Substitutions in a minibinder directed at endoribonuclease YbeY

The starting design was a helical minibinder of 69 residues that laid its first helix across the strands and an adjoining helix of endoribonuclease YbeY from Alphaproteobacteria. All structures and outcomes described here were predicted by computation, and none was measured.

Target sequence: MIEVEIEDDAWTAALPDAGALAERAATAALGRVEGDVVVLLTDDAAVRDLNARFRDKDRPTNVLSFPAAESAAPHLGDLVLAFGVCAAEAEAQGKTLADHLSHLTVHGVLHLLGRDHEAEAEAETMEDEERSILASLGVADPYRRDDSPSGDA

Starting design: QSFSDGMSPEERAFYRGLLYIRRFHREITTEEGMLRKLANIEPVPGYFADEELAAIRAVARERLAELAR

A model of the two together, with the target as the first chain:
């Protein structure tokens, strides 16, 4: 079961269907896997407070993924998305916020399922899964950048 | 995209505890209040594994001691 909690009204102001979109994306990413996921749609300050332990790695964080212990089944874990960071990234990448929310939710759920992209081969496998899931949702390939490099390498 | 990779299981459990407070105890908005609640938390059954719950309480108590300094 997917439960979406919206803490920041900016999410629904920008995207009235944000809760339904997050639920649909998470459900699609689970596929046949049964389990509970909580998705928290919140503000940048809340995510910053949660991420305080990583200040030494001062980097913007759009989504935090907190896998539950395996013995906590059927609860798989929790996702947290920061509105301001997500909205700015969508604009910078030429994506709708809806598509970006869907992508980040799918990506986060795959991490809760134990997917990893530290190695290049695992990253390619995970990206292929994401593309397939997102295609089923009508979301364009997030890894095919809309910048058309004119240079040859 | 950034994820909280590299967290210990105890840190991960503690952050899941903070999310639980935000979901079920939204009236608690101060750091000290959240930590006091987590130190004595009795969550919805099955929400946390026993080892997660022990870590949440232990980390919360440690953080309360740090906050008091």
């Amino acid at each position: 079961m997917i439960e979406v909690e919206i803490e920041d009204d900016a999410w629904t102001a920008a995207l009235p269907d944000a809760g339904a979109l997050a639920e649909r994306a998470a459900t699609a990413a689970l596929g046949r896997v049964e389990g509970d996921v909580v998705v928290l749609l919140t503000d940048d300050a809340a995510v910053r407070d949660l991420n305080a332990r990583f200040r030494d790695k001062d980097r913007p964080t759009n989504v935090l993924s907190f896998p539950a212990a395996e013995s906590a089944a059927p609860h798989l874990g929790d996702l947290v998305l920061a509105f301001g960071v997500c909205a700015a990234e969508a604009e910078a990448q030429g994506k709708t916020l809806a598509d970006h929310l869907s992508h980040l939710t799918v990506h986060g759920v795959l991490h809760l399922l134990g997917r990893d992209h530290e190695a290049e081969a695992e990253a390619e496998t995970m990206e292929d899964e994401e593309r397939s899931i997102l295609a089923s949702l009508g979301v364009a390939d997030p890894y095919r950048r809309d910048d058309s490099p004119s240079g040859d390498a | 995209q950034s994820f909280s990779d590299g967290m210990s299981p105890e840190e991960r459990a503690f952050y899941r505890g903070l999310l639980y407070i935000r979901r079920f105890h939204r009236e608690i908005t101060t750091e000290e209040g959240m930590l006091r609640k987590l130190a004595n938390i009795e969550p919805v059954p099955g929400y946390f594994a026993d080892e997660e719950l022990a870590a949440i309480r232990a980390v919360a108590r440690e953080r309360l001691a740090e906050l008091a300094r």

On binder helix 1, Y15, L18 and L19 covered a hydrophobic patch that included target L50, F66 and V80. Around them, binder R16, R22 and R23 formed salt bridges with target acids. Binder F3 lay against target H107 and H111, while binder A49, E51 and E52 met the target segment from A69 to A72. This design served as the first lead.

The first design carried D5E, in the binder's N-terminal loop, where D5 sat near the like charge of target E118. Predicted binding moved in neither direction, and the substitution was not kept. Binder E5 remained close to target E118, and binder L19 lost its contact with target L50. Lengthening the side chain without changing its charge presumably left any repulsion in place.

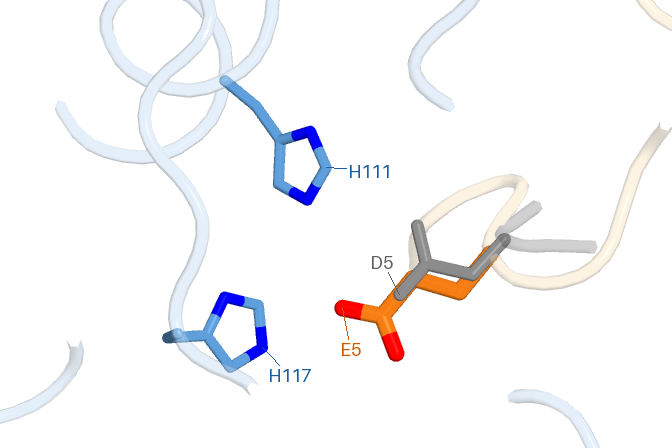
Binder D5E near target H111 and H117, with the old side chain in gray, the new one in orange and target residues in blue. Only one of the repeated predictions is pictured each time, with dashes for its possible hydrogen bonds; only those that persist from model to model count as bonds in the text.

The next design introduced A49M at a binder loop position that rested against target S71 and A72. Compared with the current lead, it was predicted to bind worse and was discarded. No reliable pose emerged, so the methionine's contacts were unknown. A plausible reading was that a site fitting a methyl group had little room for a longer chain.

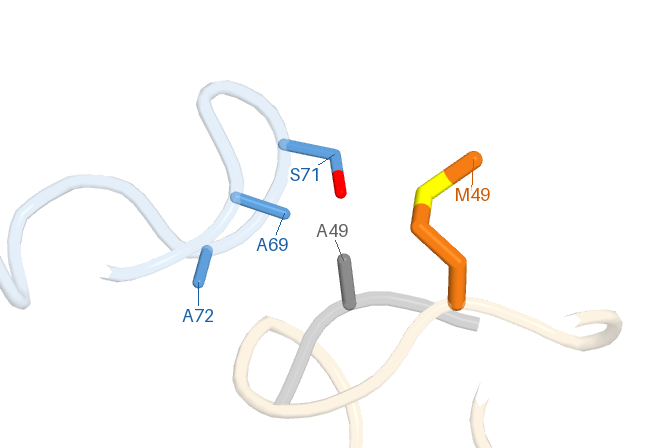
Binder A49M beside target A69, S71 and A72.

F3Y was then combined with A49E. Binder F3 had touched target V63, H107 and H111, and binder A49 target S71 and A72. The modelled interaction suffered, and the lead stood. The variant could not be placed with confidence. Both substitutions added size and polarity to nonpolar side chains at the interface, so either might have been responsible.

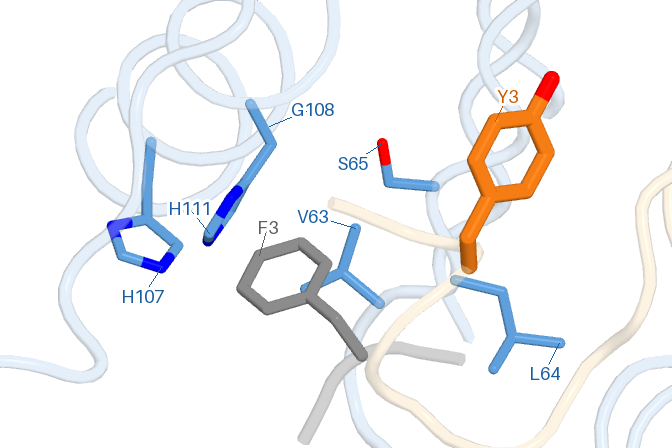
Binder F3Y, laid onto the earlier design's pose, among target V63, H107 and H111.

Another design paired L19F with A49V. On binder helix 1, L19 had nestled among target L50, F66, D78 and V80, while binder A49 lay against target S71 and A72. Predicted binding moved downward, and neither substitution was retained. Again there was no dependable pose. A rigid ring or a branched valine could each have crowded a close-fitting site, but their effects were not separated.

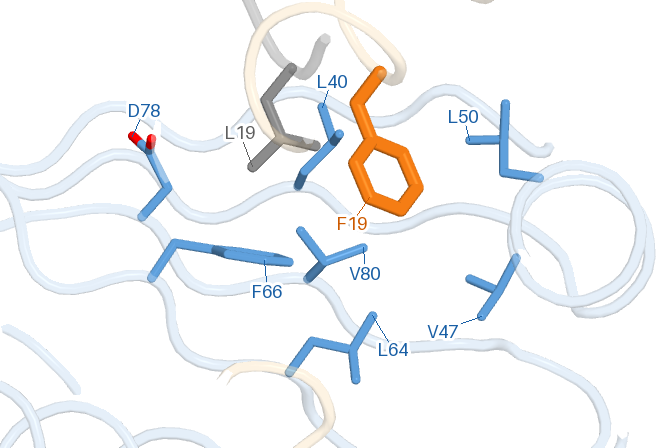
Binder L19F amid target L40, L50, F66, D78 and V80.

R26Y altered the loop after binder helix 1, where the arginine only grazed target E7. Against the current lead, the design was predicted to bind better, and it took over. The tyrosine made no lasting contact with the target. Elsewhere, binder Y47 settled against target H75 and D78 and hydrogen-bonded to the latter, while binder L19 parted from target L50. The gain therefore seemed indirect, perhaps arising from a shift in how the binder sat.

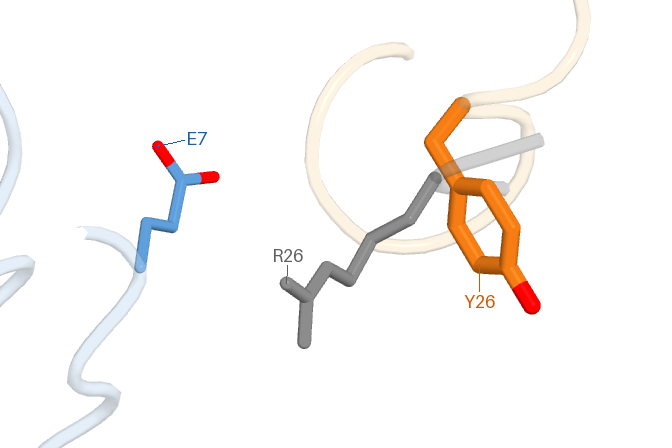
Binder R26Y near target E7.

The following design combined D5E with R63K. In the current lead, binder D5 just brushed target H117, and R63, on binder helix 3, had no consistent partner. The interaction was predicted to benefit, and both substitutions were carried forward. Binder K63 now lay against target F54, while binder E5 made only glancing contact with target R55. Lysine's methylene chain can cover an aromatic ring, which may have helped. D5E alone had been neutral, but in a different background, so the credit remained uncertain.

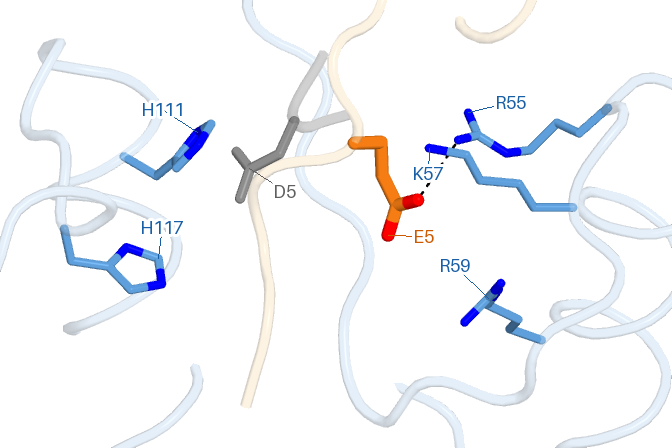
Binder D5E with target R55, K57, R59, H111 and H117.

Next came I21L, on binder helix 1, together with Y26R, which restored the original loop residue. Neither old side chain held a steady contact with the target. Predicted binding moved upward, making this the current lead. Binder L21 also stayed out of contact, but binder R26 formed a salt bridge with target E7, and binder M34 came against target R53. Since removing this arginine had earlier helped, its value probably depended on the surrounding sequence, or the gain came through the leucine.

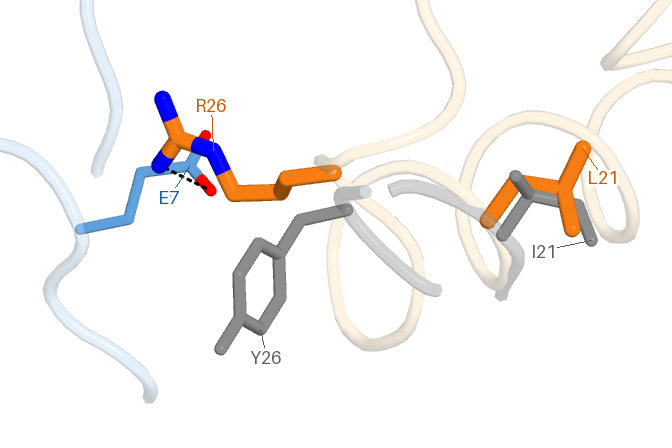
Binder Y26R and I21L, shown with target E7.

S2N changed a residue near the binder's N terminus that had no regular contact with the target. The design was computed to be equivalent to the current lead and was set aside. Binder N2 scarcely reached target R59, and binder S4 lost its hydrogen bond to the backbone of target S65. These small rearrangements apparently had little net effect.

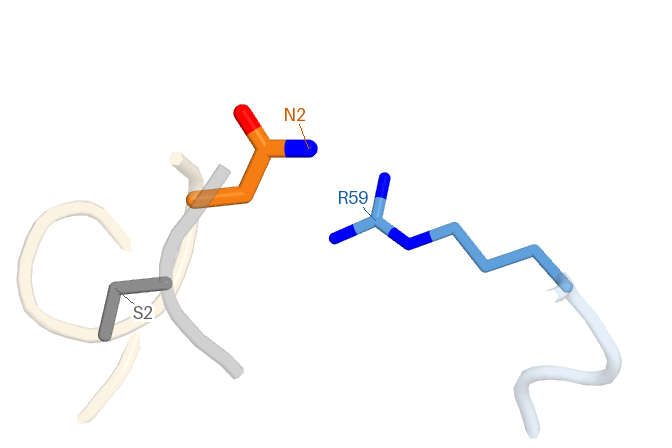
Binder S2N near target R59, with the old binder laid onto the new pose.

R16K was then tested with A49Y. On binder helix 1, R16 had lain across target F66 and A68, hydrogen-bonded to H75 and formed a salt bridge with D78. Binder A49 still adjoined target S71 and A72. The predicted interaction suffered greatly, and the lead was unchanged. No trustworthy pose was obtained. Lysine keeps the charge but lacks arginine's flat, multiply hydrogen-bonding guanidinium group, and tyrosine is far bulkier than alanine. Either difference could have unseated the binder.

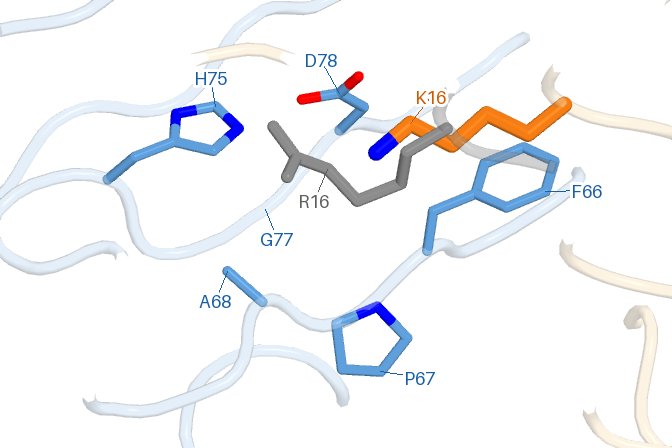
Binder R16K among target F66, A68, H75 and D78.

The next design joined S4I to L35V. In the binder's N-terminal loop, S4 had hydrogen-bonded to the backbone of target S65, and L35, on binder helix 2, had touched target F54. Predicted binding went down, and the pair was dropped. Binder I4 now leaned on target L64 and binder V35 still reached target F54, while binder R23 lost its packing against target E5. Giving up the hydrogen bond or shortening the leucine might have explained the decline.

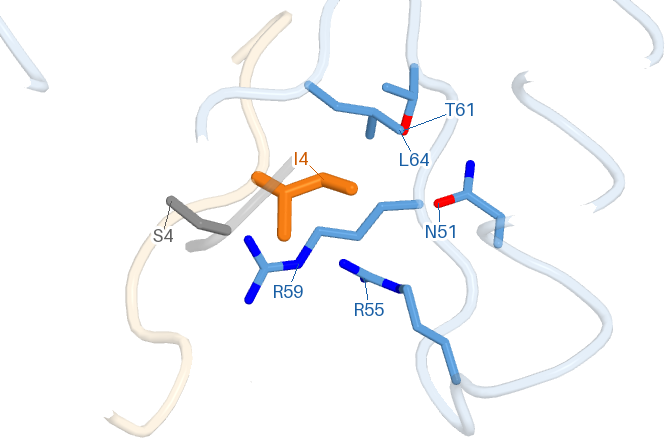
Binder S4I near target N51, R55 and L64, with the old binder laid onto the new pose.

Q1A, M7D and A49I were made together, all in binder loops. Q1 had skimmed target H107, M7 had rested on target R55, and A49 on target S71 and A72. Relative to the current lead, predicted binding was far worse, and the design was rejected. Its pose was too uncertain to interpret. Isoleucine fitted the pattern of larger residues faring poorly at position 49, although exchanging a hydrophobic methionine for a short acid could also have been costly.

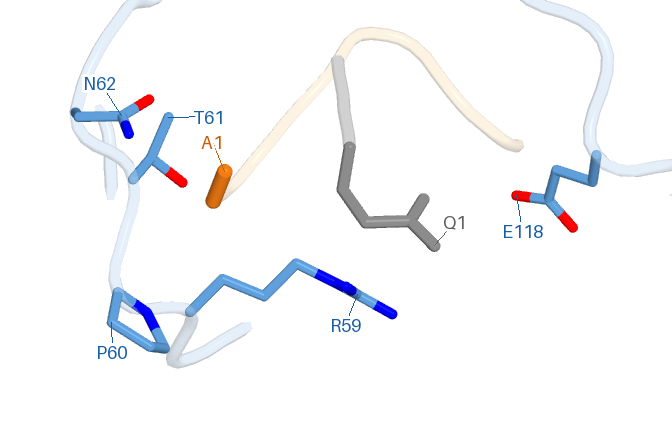
Binder Q1A, laid onto the earlier design's pose, near target R59, P60, T61, N62 and E118.

Another design combined E5A, R16Q and R23Y. Binder E5 had lain against the like-charged target E118, and binder R16 had engaged target F66, A68, H75 and D78. Binder R23, also on helix 1, had formed salt bridges with target E3 and E5 and touched V38. The modelled interaction suffered severely, so the lead was kept. The variant found no convincing placement. Removing positive charges that faced the target's acidic strands was a likely cause, though no single substitution could be blamed.

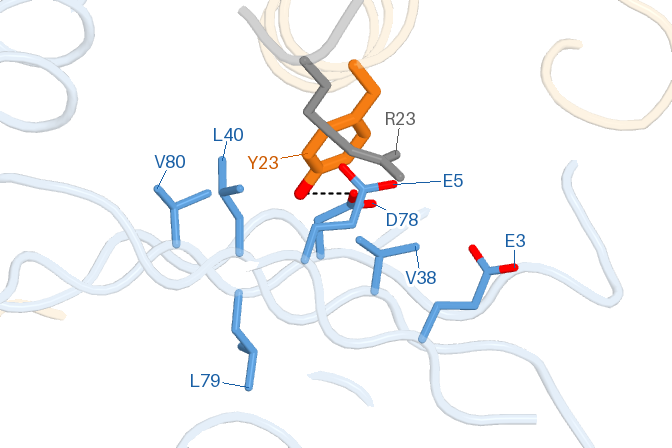
Binder R23Y facing target E3, E5, V38 and D78.

R22F was paired with K63M. On binder helix 1, R22 had formed a salt bridge with target E7 and lain against both E7 and A46, while binder K63 touched target F54. The direction of predicted binding was downward, and neither change was adopted. Binder F22 still met target A46 and binder M63 still met target F54, but the salt bridge was gone, as was the contact of binder M34 with target R53. Nonpolar contact seemingly did not replace the charge pair, although K63M might have contributed.

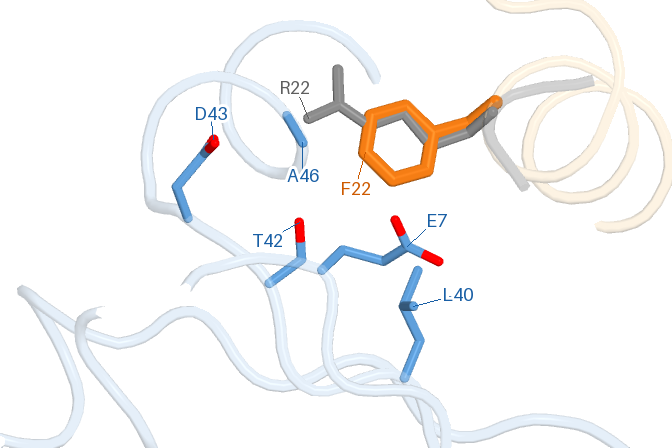
Binder R22F beside target E7, T42 and A46.

S2N, S4D and V59F were then introduced together. Binder S4 had hydrogen-bonded to the backbone of target S65, whereas binder S2 and V59, the latter on helix 3, had no stable target contacts. The design was predicted to bind far better than the current lead and replaced it. Binder N2 and D4 both touched and hydrogen-bonded to target H111, and D4 also met target P67. Binder F59 found no steady partner on the target.

Farther away, target R53 gained a salt bridge with binder E31 and a backbone hydrogen bond with binder Y15, and binder L19 closed on target F66. Binder R12, R22 and R23 lost packing against target P67, E7 and E5, respectively. Amide and carboxylate groups both pair well with histidine, so the loop may have become better anchored. S2N alone had been neutral, however, and the shares of S4D and V59F were unresolved.

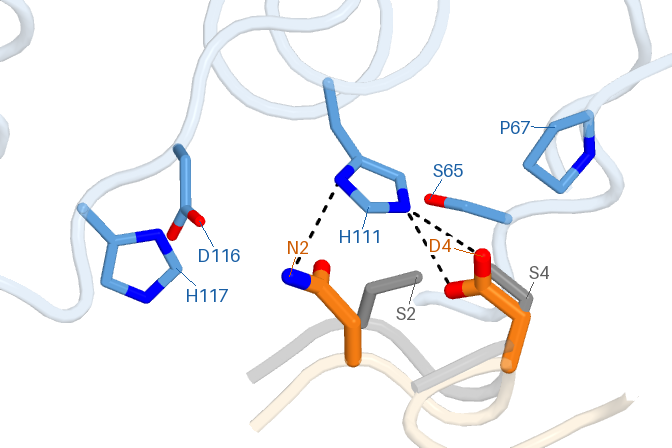
Binder S4D and S2N with target S65, P67 and H111.

Y47S changed the binder loop residue that lay against target H75 and D78 and hydrogen-bonded to D78. The interaction was predicted to suffer greatly, and the tyrosine was retained. Binder S47 kept no steady contact with the target. Because this substitution was made alone, the loss could be assigned to it. Serine also bears a hydroxyl, but the ring was probably needed both to supply packing surface and to carry that group within reach of the acid.

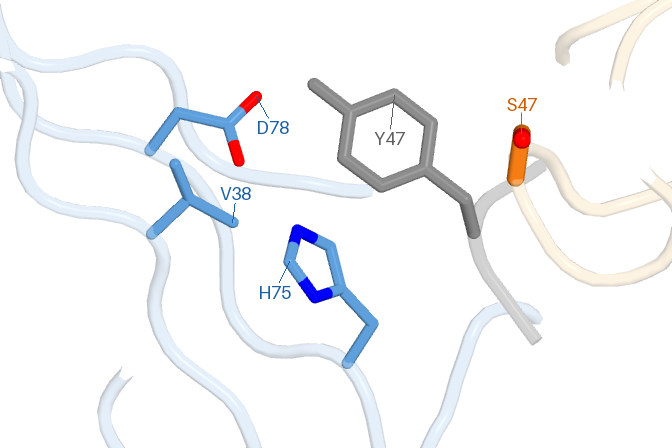
Binder Y47S near target V38, H75 and D78.

F3N was combined with E51G. By now binder F3 sat among target N51, R55, L64 and F66, its backbone hydrogen-bonded to R55. On binder helix 3, E51 touched target A69 and hydrogen-bonded to S71. Predicted binding moved sharply downward, and the lead stood. No reliable pose remained. The loss of the aromatic ring, of the glutamate's hydrogen bond, or of helix stability through glycine could each have played a part.

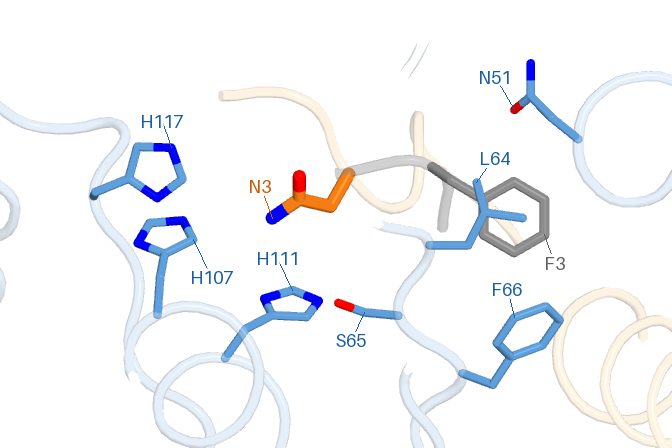
Binder F3N, laid onto the earlier design's pose, among target N51, L64, F66 and H111.

The best design overall was thus the one produced by S2N, S4D and V59F, which also inherited D5E, I21L and R63K, with position 26 back at arginine. It was predicted to bind far better than the starting design, and its interface was modelled with confidence.

Final design: QNFDEGMSPEERAFYRGLLYLRRFHREITTEEGMLRKLANIEPVPGYFADEELAAIRAFAREKLAELAR

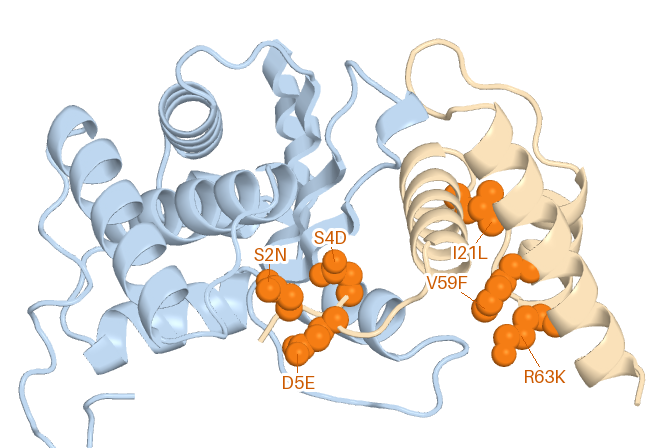
The final complex, with the target in pale blue, the binder in pale orange and side chains that differ from the start as orange spheres.

Taken together, the predictions favored a binder whose first helix offered hydrophobic side chains bordered by arginines. Binder F14, Y15, L18 and L19 covered target L50, F54, F66 and V80, while binder R16 paired with target D78, R22 with target E7, and R23 with target E3 and E5. They also favored tyrosine at binder position 47, the clearest single requirement, and a small residue at 49, next to the hydrogen-bonding E51 and E52. The preferred N-terminal loop held phenylalanine at position 3 between short polar residues that bonded to target H111, and binder E31, M34 and L35 added a salt bridge and packing at target R53 and F54.

The changes to avoid, according to the predictions, were enlarging binder A49 and cutting Y47 down to serine. Replacing binder F3, L19 or the arginines at 16, 22 and 23 also appeared unfavorable, although that evidence came only from designs carrying several substitutions at once.